# Designing a minibinder against Streptomyces GrpE

The target was GrpE from Streptomyces, a co-chaperone of DnaK; the sequence used may cover only one domain.

Target sequence: MQRDRLAIREIAVANVLSGLLPVLDAIDRAREHGEVTGGLKAVADVLENHLAGLGLETVGMPGEPFDPTRHEAVTHELSDTVQQPTCATVLRRGYRVGDQLLRPAQVSVAEPPDRETSQQPPSHPA

The site was a largely helical surface running from target N15 to L54, including the loop residues E35 and G38. The starting design was a 65-residue minibinder with four strands and a helix.

Starting sequence: NNSRRRKMYLRIRLYERDENGNLKLLLEYKIRIPEKKIDEVREDPGDWVIEEDGIVLEFSIIEEQ

Folding the sequences together gives this model.
Amino acid sequence: MQRDRLAIREIAVANVLSGLLPVLDAIDRAREHGEVTGGLKAVADVLENHLAGLGLETVGMPGEPFDPTRHEAVTHELSDTVQQPTCATVLRRGYRVGDQLLRPAQVSVAEPPDRETSQQPPSHPA
Amino acid sequence: NNSRRRKMYLRIRLYERDENGNLKLLLEYKIRIPEKKIDEVREDPGDWVIEEDGIVLEFSIIEEQ
């Protein structure tokens, strides 16, 4: 009985957190427009710190390696500055709680140029 | 100097607006505001409403004893 109730509580927390993701997205958009100031900044801090205390973690940070189990690639670009597929921009943050991914991040992916290509289509004989 | 036991909460309500224009409460969540944050949250009068695609989000500050 106690084990069943603990599992139900973890599911209930994940469900509540999933329902709050649109709140976090709205705050993110307001930040992008410079609108999170004064009292709104304070309540956003309260909310985000509280959810982090419940185990909510952001997924998707610029510069981290691309991982298709956590990130959804929306666009791709070539970059000389990365050595592996890397999240260049985070378009919409993902979130997880413990081992449960609530949703993936939507990102642009920077990929290194193909240096081992055996086919350079226009100017290279095969 | 006596009691500093005022409790302030951030109340979050999420509603769905039906086709008749009525709001149905989907979720209510309440977070205790840390005492150290009370002055910062009171900097503005603090009701925010965001509506998109039939979903209405409301923030409120609630004071309880």

Every structure and binding outcome here was computed, and none was measured. Each mutant was compared with the parent sequence, meaning the best design up to that point. Substitutions always refer to the binder, and target residues are identified as such.

## Y29Q, P34M and E40Y

Y29, on the second strand, packed against target V16, L20 and H50 and hydrogen-bonded to that histidine. Loop residue P34 touched target V46, while helical E40 grazed target G38, G39 and A42. The mutant was expected to be a far weaker binder. It had no reliable docked structure, and the damage could not be assigned to one substitution.

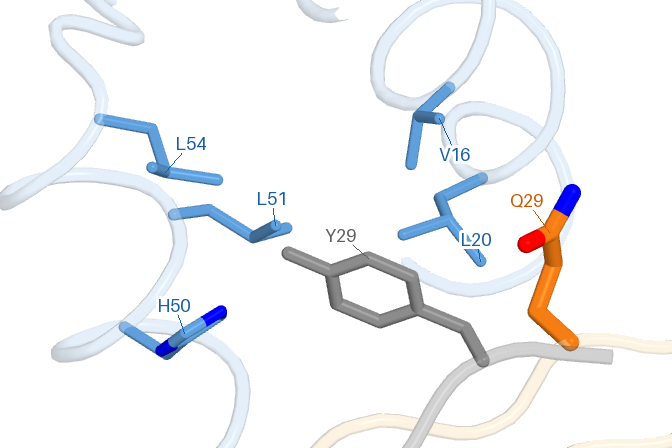
Y29Q near target V16, L20 and H50, with the old side chain gray, the new one orange and target residues blue. Dashes in these pictures mark polar contacts in a single prediction; some don't hold up in repeat predictions, and the text doesn't count them.

## L27A, I31R and E43R

On the second strand, L27 rested against target G19 and L20, and I31 against target L47 and H50. Loop residue E43 had no stable contact. The prediction was for a much weaker binder, which could not be placed with confidence. Putting a charge beside target L47 was one plausible cause.

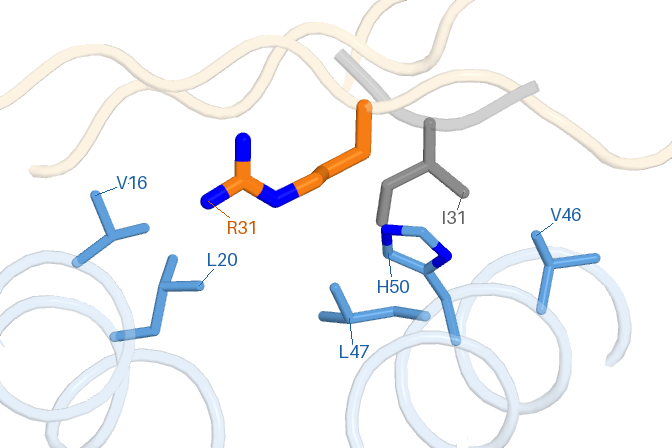
I31R beside target V46, L47 and H50.

## L27Q and I33E

These substitutions replaced L27, next to target G19 and L20, and loop residue I33, which lay on target V46. Again a far weaker binder was expected, with no trustworthy binding mode. Both exchanged hydrophobic side chains for polar ones, and either could have been responsible.

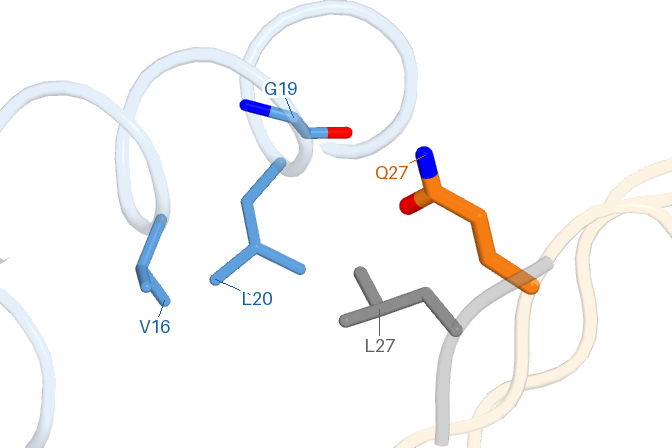
L27Q near target V16, G19 and L20.

## Y29E

Here only Y29, with its contacts to target V16, L20 and H50, was changed. This mutant was expected to be a weaker binder. Glutamate only brushed target V16 and L20 and lost the histidine contacts, suggesting that a short, charged side chain could not replace the ring's surface and its hydroxyl.

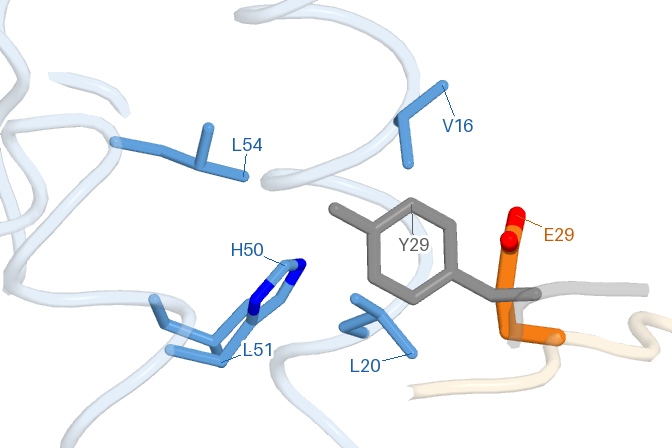
Y29E among target V16, L20 and H50.

## E40K

E40 lay at the edge of the interface, just reaching target G38, G39 and A42. Reversing its charge gave a design expected to be a stronger binder, and it became the parent sequence. Lysine packed against target A42, probably through its long aliphatic stem.

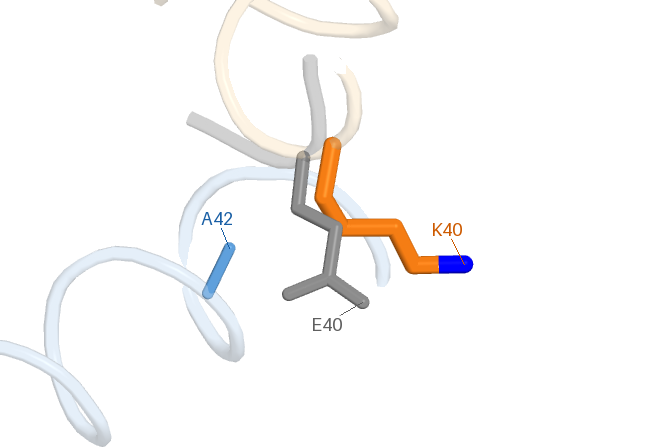
E40K next to target A42.

## L27R, I31M and L57V

L27 touched target G19 and L20, I31 now covered target V46, L47 and H50, and L57 on the fourth strand met target V23 and A26. A stronger binder was predicted, so all three substitutions were carried forward. M31 and V57 kept their predecessors' partners, R27 packed only on target G19, and binder F59 lost target L47. These contacts did not explain the gain, and no substitution could be credited alone.

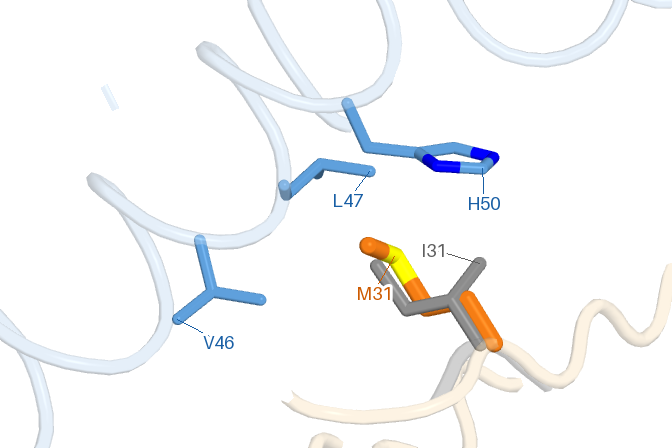
I31M against target V46, L47 and H50.

## M31N

M31 lay across target V46, L47 and H50. With asparagine there, the design was expected to be a far weaker binder. No dependable complex emerged. A short polar amide probably could neither cover this hydrophobic patch nor recover the cost of shedding its water.

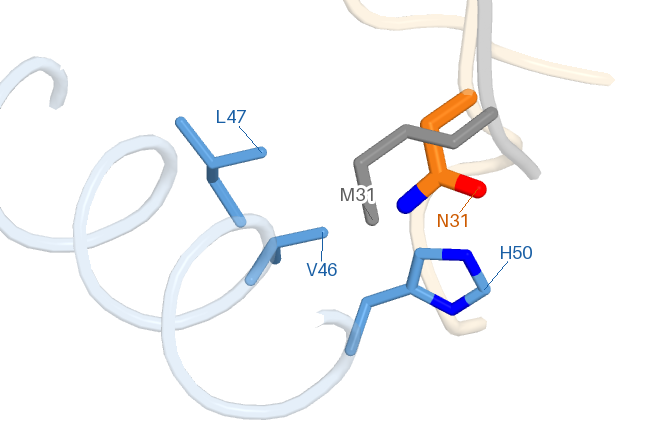
M31N beside target V46, L47 and H50.

## W48T

W48, on the third strand, spanned target G39, L40 and V43. Threonine yielded a weaker predicted binder. It reached only target L40, which binder I50 now also touched, and binder V57 lost target A26. The small side chain apparently left too much of the patch uncovered.

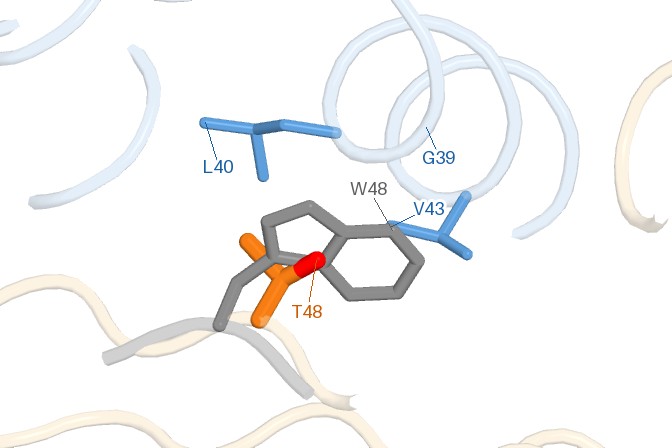
W48T near target G39, L40 and V43.

## W48Y and E58V

The same tryptophan, on target G39, L40 and V43, was changed together with E58, a fourth-strand residue without a stable contact. This pair was expected to make a stronger binder and entered the parent sequence.

Tyrosine kept all of tryptophan's partners, while V58 stayed clear of the target. Binder V41, E43 and I50 gained packing on target A42, G38 and L40, respectively, although binder D44 and V57 lost packing on target G39 and A26. The smaller ring may have let its neighbors settle closer, or valine may have stabilized the strand; the two effects were not separated.

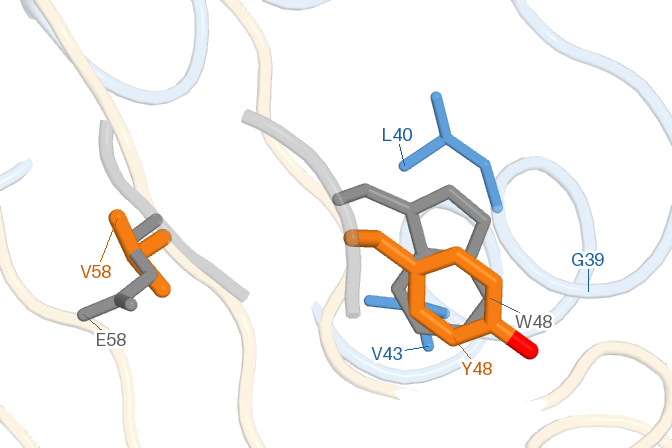
The W48Y and E58V mutant, shown with target G39, L40 and V43.

## D44E

Loop residue D44 hydrogen-bonded to the backbone of target G39. Glutamate left predicted binding about the same, and the parent sequence was retained. The bond survived, so the loop seemed able to accommodate an extra methylene.

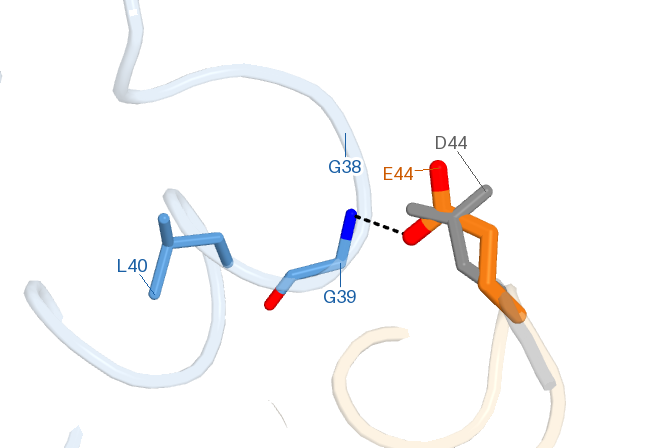
D44E by target G38, G39 and L40.

## R27E and K37R

R27 skimmed target N15, V16, G19 and L20, and helical K37 packed against target V46. Together, the substitutions were expected to give a much weaker binder. E27 just touched target G19, and R37 kept target V46, which binder L10 and I33 now also met; binder E43 lost target G38. Such modest shifts did not account for so large a drop, although the charge reversal was the more drastic chemical change.

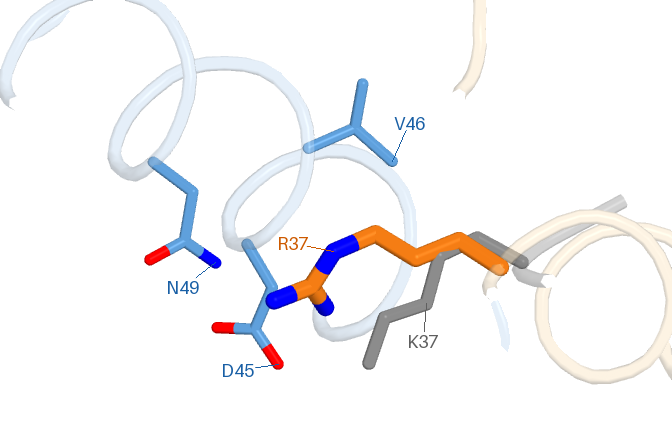
K37R near target D45, V46 and N49.

## E52V

E52, on the third strand, packed on target R29 and hydrogen-bonded to target H33, but sat near the like charge of target E35. The mutant was predicted to bind about as well as the parent sequence and was not adopted. Valine packed on target A26 and R29. Added packing and relief from repulsion may have offset the lost hydrogen bond.

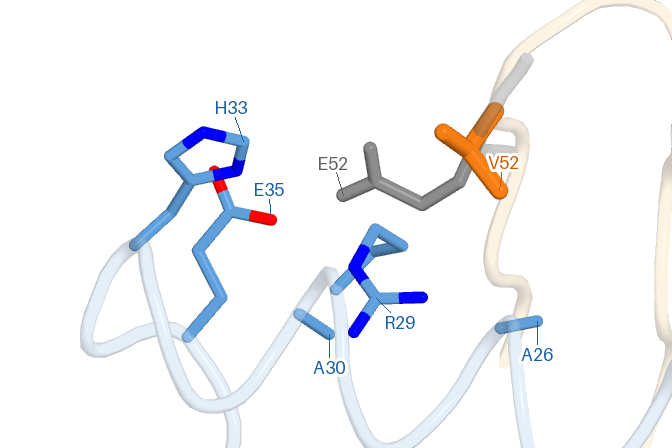
E52V among target A26, R29, A30, H33 and E35.

## D44P

Proline replaced the aspartate that bonded to the backbone of target G39. The expected result was a weaker binder. P44 packed on that glycine without the hydrogen bond, while binder Y29 and E43 lost packing on target H50 and G38. Since glutamate had been tolerated, the missing carboxylate was a likely cause, though proline may also have distorted the loop.

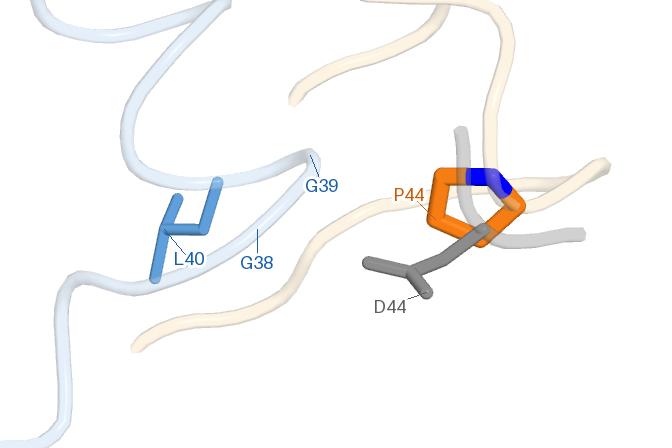
D44P by target G38, G39 and L40.

## M31W

Tryptophan took the place of the methionine covering target V46, L47 and H50. This too was expected to be a weaker binder. W31 kept target L47 and H50 but lost V46. Binder Y29 lost both its packing and its bond to target H50, and binder E43 lost target G38. The bulky indole probably crowded the neighboring tyrosine.

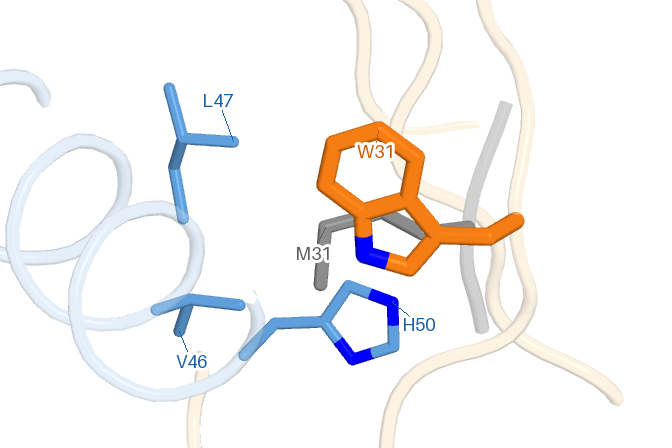
M31W against target V46, L47 and H50.

## P34S

P34 made only glancing contact with target V46. The serine mutant came out as a weaker predicted binder. S34 had no stable contact, and binder V41 and E43 lost target A42 and G38. Proline's rigidity may have helped position the helix that followed it.

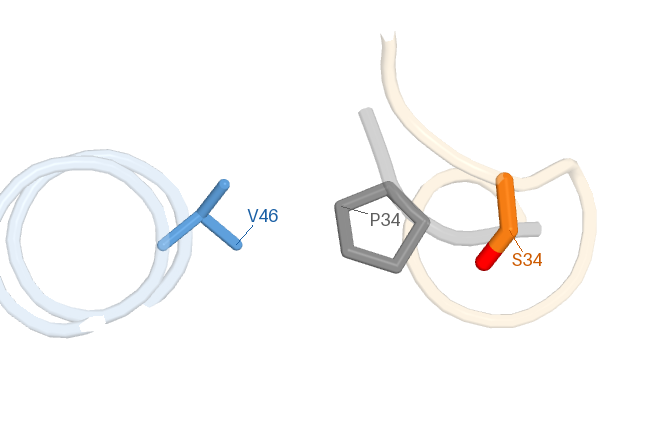
P34S near target V46.

## L10F, V41L and I55P

L10, on the first strand, packed on target V43, helical V41 on target A42 and V43, and I55 on the fourth strand grazed target P22. The combination was expected to be a far weaker binder.

F10 added target V46, L41 kept valine's partners, and P55 brushed target R29. Binder Y29 left target H50 and bonded to the backbone of target G19, among other shifts. Larger side chains may have displaced the binder, or proline may have disrupted its strand.

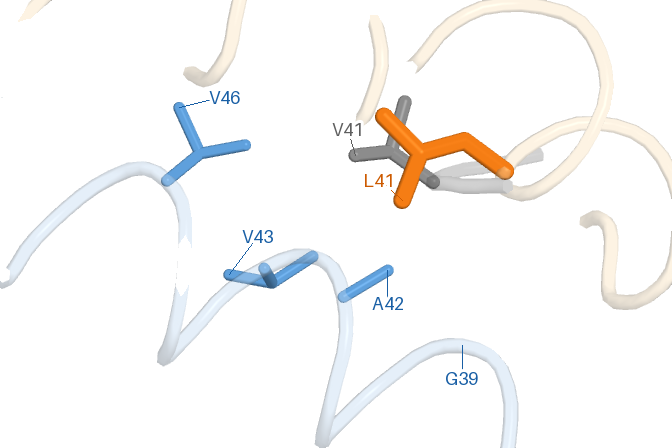
V41L among target G39, A42, V43 and V46.

## K37A

K37 rested on target V46. Shortening it to alanine left expected binding essentially unchanged, and the parent sequence stayed. A37 scarcely reached that valine, so lysine's contact appeared dispensable.

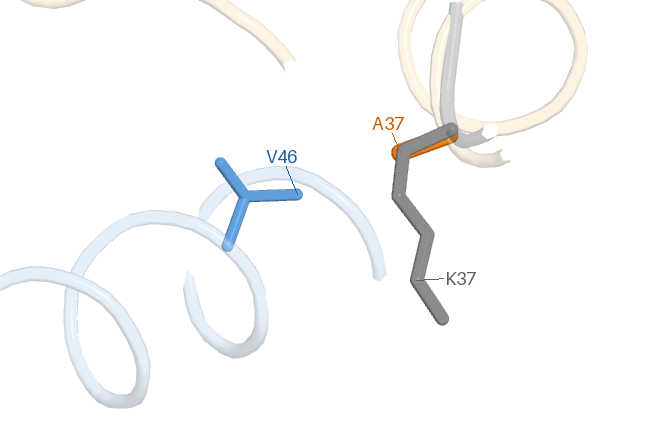
K37A next to target V46.

## K37L, D44P and I61V

K37 packed on target V46, D44 bonded to target G39, and I61 on the fourth strand lightly touched target V43. A weaker binder was predicted. L37 and V61 kept those contacts, but P44 had no steady partner; binder L10 gained target L47, and binder E43 lost target G38. D44P had been unfavorable alone and could have explained the result.

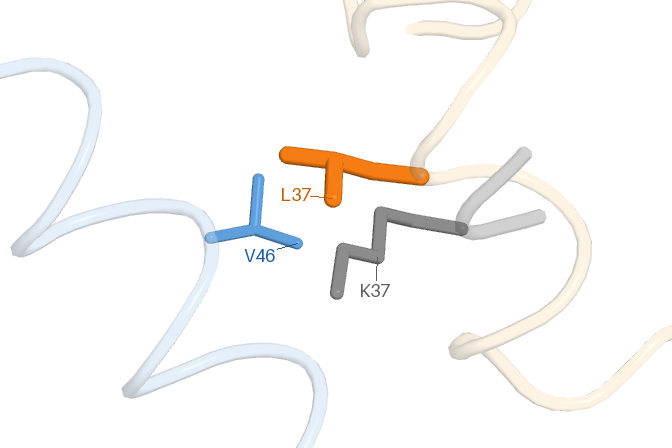
K37L next to target V46.

## The final design and what the target favored

The best design carried L27R, I31M, E40K, W48Y, L57V and E58V. It was expected to be a far stronger binder than the start, and its interface was modelled with confidence.

Final sequence: NNSRRRKMYLRIRLYERDENGNLKLLREYKMRIPEKKIDKVREDPGDYVIEEDGIVVVFSIIEEQ

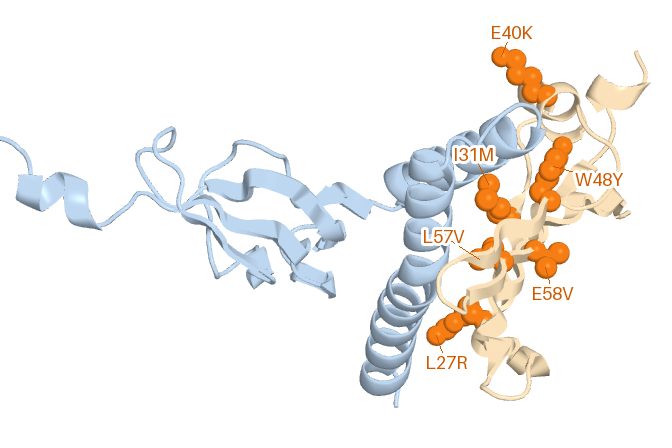
The final complex, with the target pale blue, the binder pale orange and side chains that differ from the start as orange spheres.

The predictions favored hydrophobic coverage of the target's helices by side chains of suitable size. At binder position 29, that meant tyrosine, which covered target V16 and L20 and bonded to H50. Binder position 31 suited a medium-sized nonpolar residue, such as methionine, on target V46, L47 and H50. Binder position 48 suited an aromatic ring across target G39, L40 and V43. Binder L10, I12, L14, V41, I50, V57 and F59 completed the nonpolar face, although none was tested alone.

Around that core, the predictions favored proline at binder position 34, lysine over glutamate at 40, and a carboxylate at 44 to meet the backbone of target G39. Binder positions 37 and 52 tolerated alanine and valine, respectively. The choices to avoid in the binder were glutamate at 29, asparagine or tryptophan at 31, serine at 34, proline at 44 and threonine at 48.